# Reshaping a minibinder against aspartate 1-decarboxylase

The binder covered a patchwork of loops, strands and helices on aspartate 1-decarboxylase from Actinomycetes, a surface mixing acidic and hydrophobic side chains. The starting design was an 84-residue minibinder with two helices.

Target sequence: MMTGKIHRATITGADLHYVGSVTVDADLLDAADILPGEAVDIVDVTNGARLTTYTIPAERGSGELQINGAAAHLVHKGDIVILIAYGELDDVHARTYTPHVVFVDENNAIIETSDEPGQVPDNATGLVSSGQPFADYRSGYNSSESETTK

Starting binder: GEIELMEAEYRYRIRKIQKLIRLLYQRVRENEAIARDPRYSRERQRESYENAQYLRALARYNERALAALIRQYERDLAAALAAQ

Computed backbone of the complex, before any changes:
């Protein structure tokens, strides 16, 4: 079952030599109900390429959408893409679940979402309520050591 | 009722994060196995080692998010019961 979608976002970078993944503004991930590390399908509207990879959260509000690894041969900066997440819901929850579709502008800023009205407190949906900055995880793969601040 | 729906939505999110954490650690193990396997090229072994480190960081991030989510659920449930 499709659980979330980021519709017609713009690729902001491509890095052939980085670990296979897609780096995505964490605000977009939250709005689409996509967890950091969750697998997504990427459909390139510009050239028709299709692939599956894992999400990495980027700085909130950055509009970042970067394709990493070998997929950078297929998906290029400036391409228009759709990111699609799938999940399994039990029969009870499936009756009330609406997929989270996120529409963005040319800067990948959120224009509109198709969310269910306030059935779950917004601070319970993952990244925003923990107080833990997502930057901690970026320090673990290719950057110089960095410190999480409050 | 309202409490039942709130619990169902929290249960969905908790189970989703728990499943993801298990999957991420499974993929860490798969990548670590490739990283140590001399049948793969040195470049492939290094890529897999880096993938494993990255996947582990994502798993730990989600573990913290899960703990926070569980605490929020407990607070919201207690508040809802107190208002009855």

All structures and outcomes here are computational predictions from a structural model, plausible but not measured by experiment. Each candidate was built on, and compared with, the working design, the best up to that point. Substitutions always refer to the binder.

## Y12→I + D76→Y

Binder Y12 rested against target L89, H93 and Y97, while D76 grazed P121. The calculation disfavored the pair. I12 reached only the target's H93 and Y76 found no stable partner, suggesting that isoleucine covered too little of the patch.

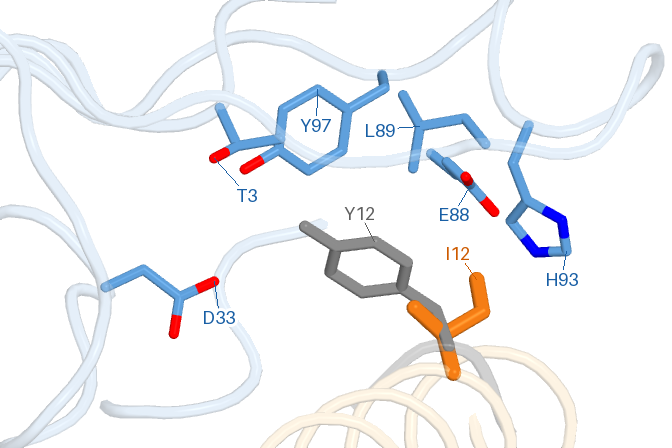
Y12→I near target L89, H93 and Y97, with the old side chain gray, the new one orange and the target blue. Each close-up shows one of several predicted models, with close polar atoms joined by dashes; a bond that most other predictions lack is treated as absent in the text.

## R13→I + K19→N + A57→N + L69→F

Binder R13 and K19 formed salt bridges with target D33 and E88, while A57 and L69 touched target Y137 and A124. Predicted affinity was far lower. The model could not place this binder reliably, possibly because it had given up positive charges facing acidic residues.

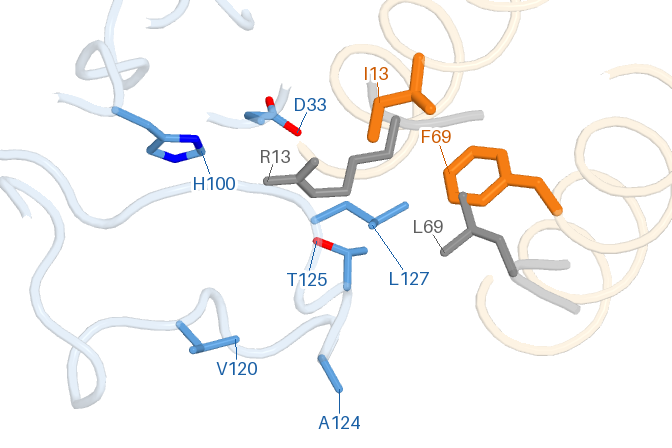
R13→I and L69→F near target D33, V120 and A124.

## E9→N + R13→T + K16→R + L58→V

Binder E9 brushed target H93, R13 and K16 paired with target D33, and L58 lay on target P36 and G37. This candidate was inferior by the score. The binder shifted, and R16 preserved the lysine's bonds. T13, however, lost its salt bridge and V58 hardly reached target P36, either of which could have been costly.

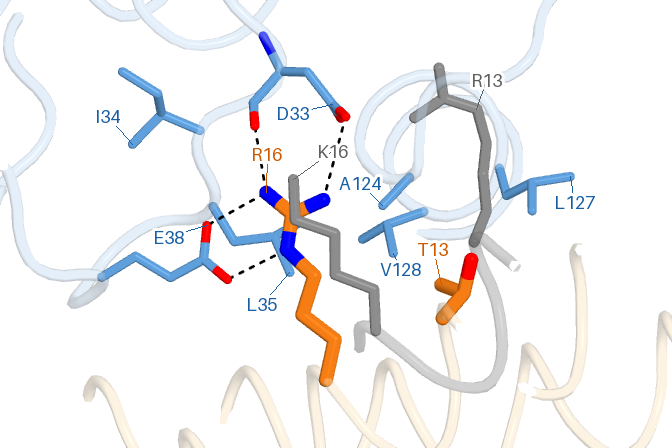
K16→R and R13→T near target D33, E38 and A124.

## K16→R + Y54→M

Binder K16 bonded to target D33 and E38, and binder Y54 leaned on target V19, I56 and Y137. Predicted affinity was higher, and both substitutions entered the working design. R16 kept those bonds, while M54 settled among target V19, Y54, I56 and F134 as the binder moved. Flexible methionine may have fitted this hydrophobic patch better than a rigid ring.

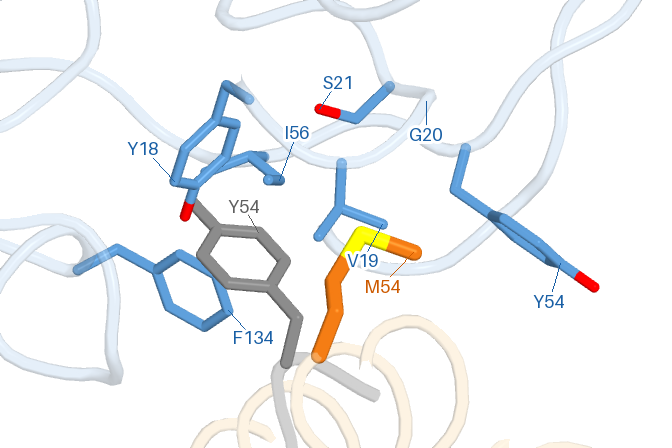
Y54→M near target V19, Y54, I56 and F134.

## Q53→L + L58→M

Binder Q53 had no lasting partner, whereas L58 touched target P36, G37 and F134. The calculation strongly disfavored this candidate. L53 stayed unengaged, and M58 exchanged target F134 for P57 in a shifted pose. These modest contact changes left the size of the drop unexplained.

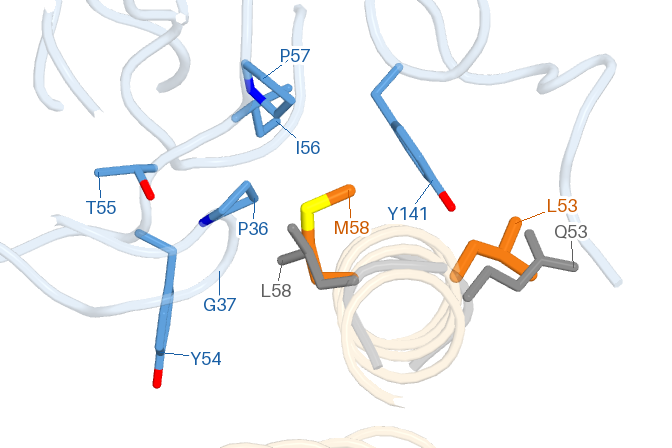
L58→M and Q53→L with target P36, G37 and P57.

## R27→P + M54→Y

Binder R27 hydrogen-bonded to target Y54, and M54 occupied the hydrophobic patch around target I56. Predicted affinity fell sharply. P27 lost the bond, and the restored tyrosine touched only target F134. Proline lacks a backbone NH and probably disturbed the first helix, though its effect was not isolated.

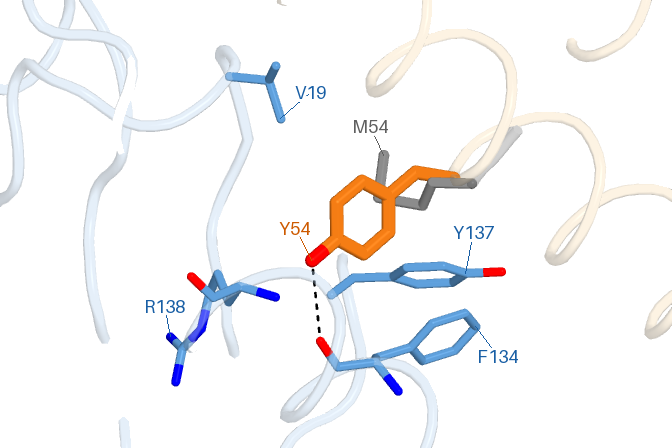
M54→Y near target V19 and F134, with the old binder laid onto the new pose.

## N51→E + N62→Y

Binder N51 skimmed target V19, and N62 hydrogen-bonded to the backbone of target P36. The pair was favored by the calculation and carried forward. Y62 retained that bond, while E51 packed against target V19 and hydrogen-bonded to target Y54. The binder also repositioned, bringing its L5, E9 and R11 against target V92, H93 and D90, respectively, so part of the gain may have arisen far from the substitutions.

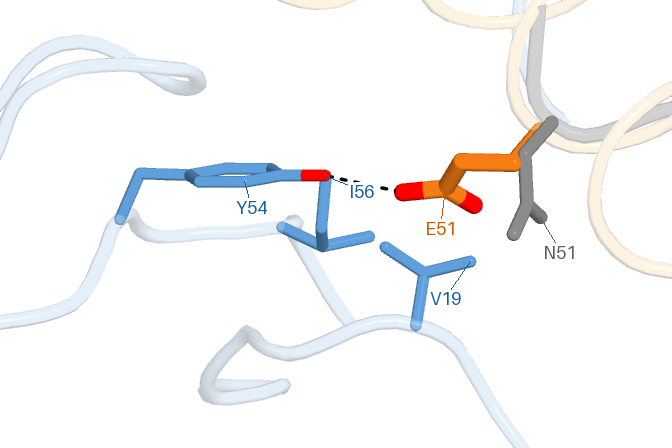
N51→E near target V19 and Y54, with the old binder laid onto the new pose.

## R11→E + Y12→A

Binder R11 formed a salt bridge with target D90, and Y12 covered target E88, L89 and H93. The result was far inferior by the score. E11 had no steady partner and A12 retained only the target's H93. Reversing the charge and removing the ring probably loosened this end of the interface.

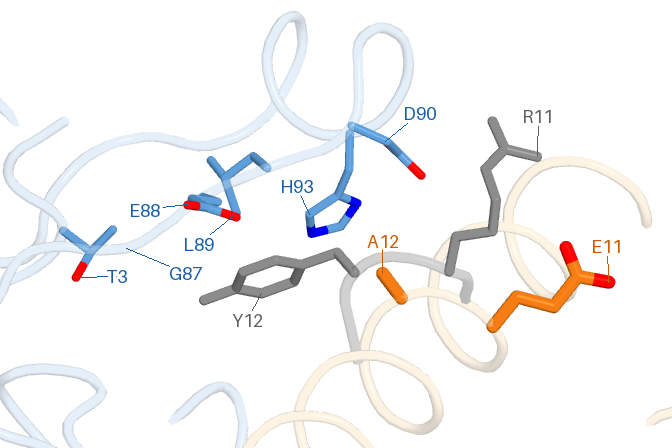
Y12→A and R11→E near target L89, D90 and H93.

## R11→Y + E47→F

Binder R11 paired with target D90, while E47 rested on target Y18. Predicted affinity was lower. F47 added contact with target V19, but Y11 only grazed D90, which also lost its salt bridge to binder R15. Extra packing apparently did not repay the lost charge pairing.

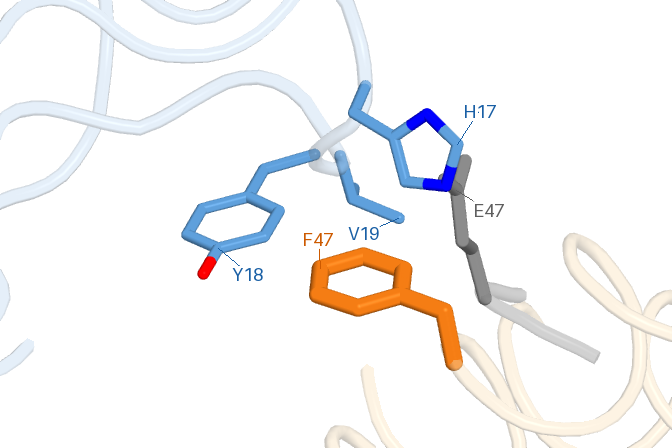
E47→F near target Y18 and V19.

## I17→L + N31→D + E51→N

Binder I17 brushed target L35, N31 and E51 touched target V19, and E51 also bonded to target Y54. This set was superior by the score and was retained. N51 preserved the glutamate's contacts, so that bond needed no charge. L17 and D31 made only glancing contact in the shifted pose, leaving no clear explanation for the gain.

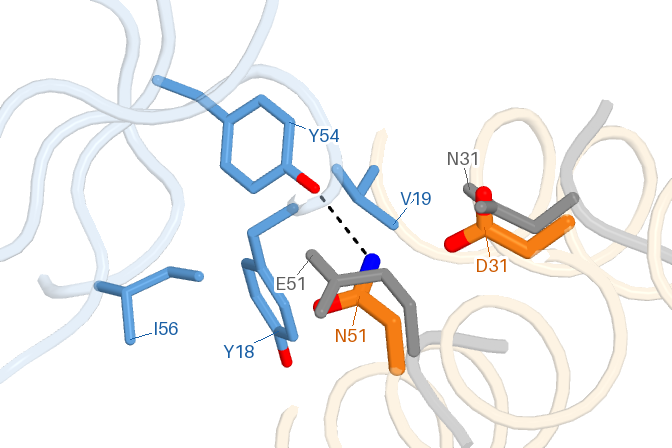
E51→N and N31→D near target V19 and Y54.

## R27→K + E47→Q

Binder R27 lay against target Y54 and hydrogen-bonded to the backbone of target G37, while E47 touched target Y18. Predicted affinity was essentially unchanged, and the working design stayed as it was. Both replacements kept their packing, but K27 lost the hydrogen bond, which was perhaps dispensable here.

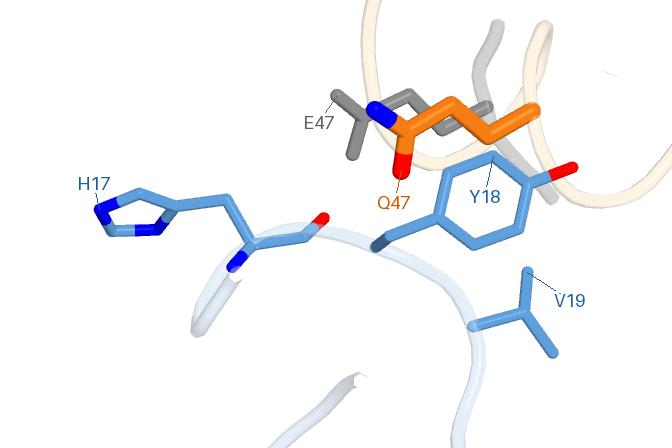
E47→Q near target H17, Y18 and V19.

## L23→D + E47→Q + S48→H + A57→G

Binder L23 had no stable contact, E47 touched target Y18, S48 skimmed target V19, and A57 grazed target Y137 and G140. The calculation favored the combination, which became the working design. Q47 hydrogen-bonded to the backbone of target H17 and H48 packed against target V19, while D23 and G57 made little or no contact. A closer grip on this loop plausibly helped, although E47→Q had brought no gain alongside R27→K.

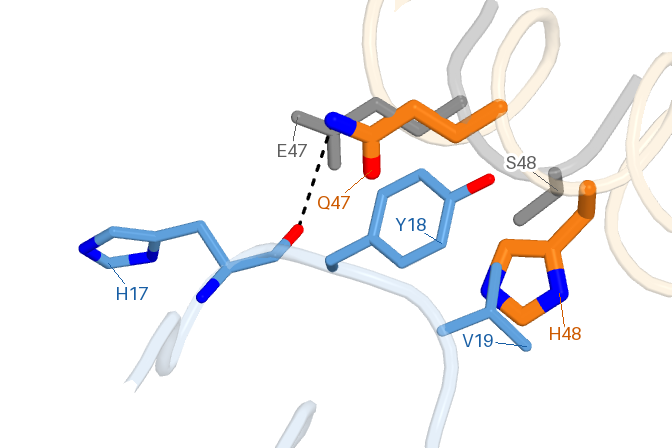
E47→Q and S48→H near target H17, Y18 and V19.

## E9→K + R11→E + R16→K + R60→M

Binder E9 touched target H93, R11 paired with target D90, R16 bridged target D33 and E38, and R60 had no steady partner. Predicted affinity dropped. K9 and M60 changed little, but K16 lost the salt bridge to target D33. E11 sat close to target D90, where like charges would be expected to repel.

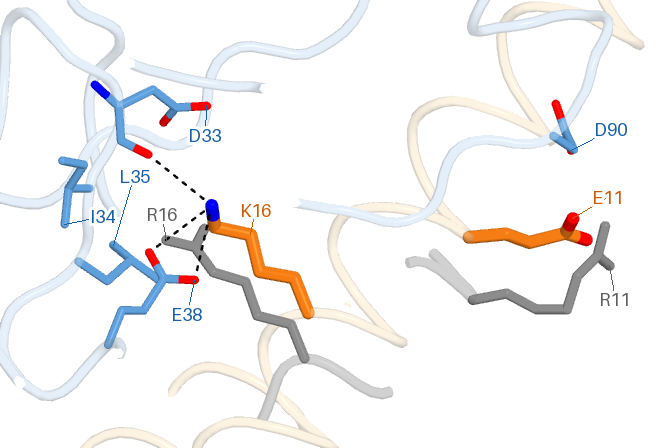
R16→K and R11→E near target D33, E38 and D90.

## R16→F + R27→Y

Binder R16 bonded to target D33 and E38, and R27 to the backbone of target G37. The calculation heavily disfavored these aromatics. F16 packed against target L35 and E38, and Y27 against target Y54, but neither kept the polar bonds. Since lysine at 27 had been tolerated without its hydrogen bond, position 16 was the likelier source of the loss.

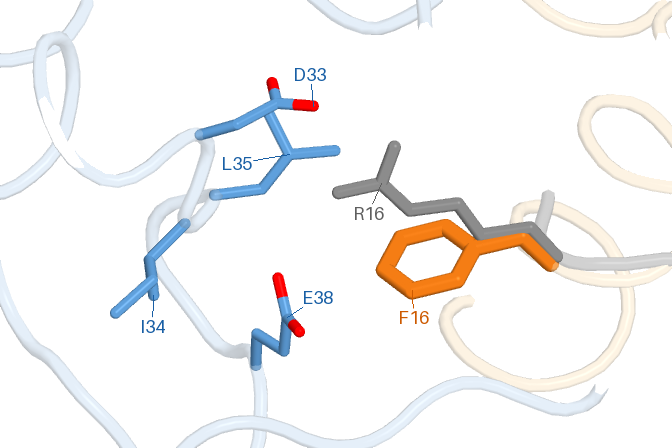
R16→F near target D33, L35 and E38.

## Y12→W + L20→I + L69→M

Binder Y12 touched target L89 and H93, L20 covered target L35, G37 and E38, and L69 had no lasting contact. The candidate proved inferior by the score. W12 additionally reached target Y97, but I20 lost G37 and M69 remained unengaged. Binder Q47 also lost its hydrogen bond as the pose moved, so the altered shapes may have unsettled the wider fit.

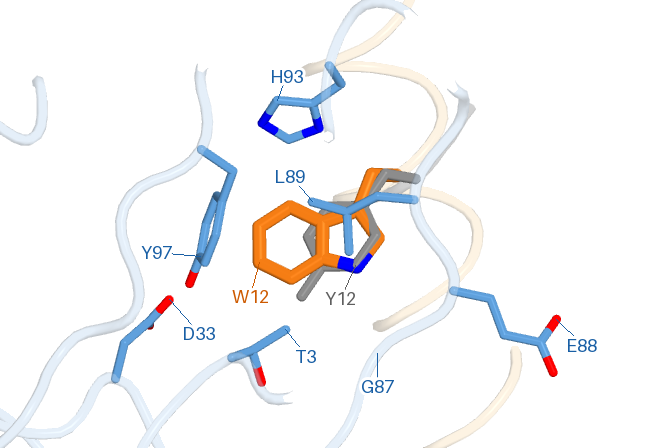
Y12→W near target L89, H93 and Y97.

## L58→I + Y61→H

Binder L58 packed against target P36, and Y61 brushed target P133. Predicted affinity was lower. I58 scarcely reached the target's P36, and H61 had no steady contact. Like valine earlier, isoleucine branches close to the backbone and may have lacked leucine's reach.

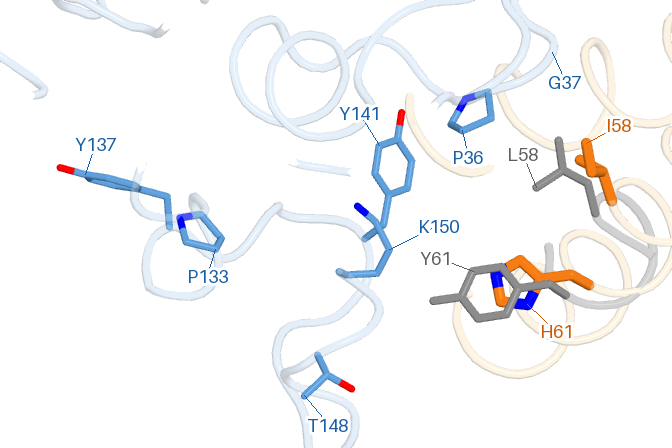
Y61→H and L58→I near target P36 and P133.

## The resulting design

The best design overall emerged from L23→D + E47→Q + S48→H + A57→G, and also carried K16→R, I17→L, N31→D, Y54→M and N62→Y. Position 51 had returned to asparagine. It was far superior to the start by the score, with a confidently modelled interface.

Final binder: GEIELMEAEYRYRIRRLQKLIRDLYQRVREDEAIARDPRYSRERQRQHYENAQMLRGLARYYERALAALIRQYERDLAAALAAQ

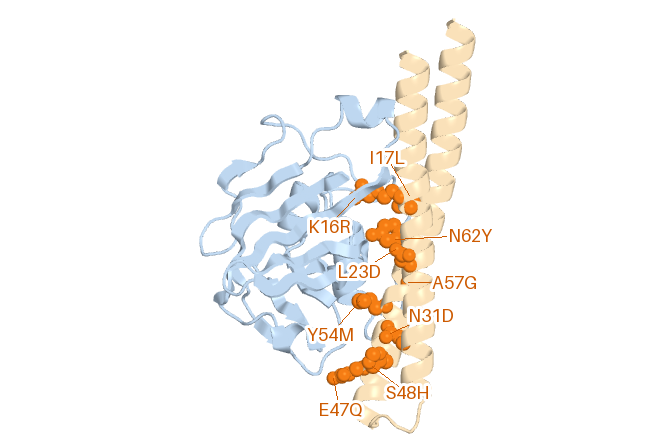
The final complex, with the target pale blue, the binder pale orange and side chains differing from the start as orange spheres.

## What this target wants

Along the binder's first helix, the predictions favored positive charge facing acid: R16 at target D33 and E38, and R11 and R15 at target D90. Nearby packing came from binder L5 on target V92, Y12 on target L89 and H93, and L20 on target L35.

Along the second helix, they favored hydrophobic M54 on target I56 and L58 on target P36, with H48 against target V19. Hydrogen-bonding side chains completed the interface, with binder Q47 and Y62 reaching the target backbone at H17 and P36, and binder N51 reaching target Y54.

The calculation disfavored candidates that removed the positive charge at binder positions 11 or 16, put proline at 27, or replaced Y12 or L58 with either smaller or differently shaped side chains. Because substitutions always came in groups, these preferences remain inferences from the predictions.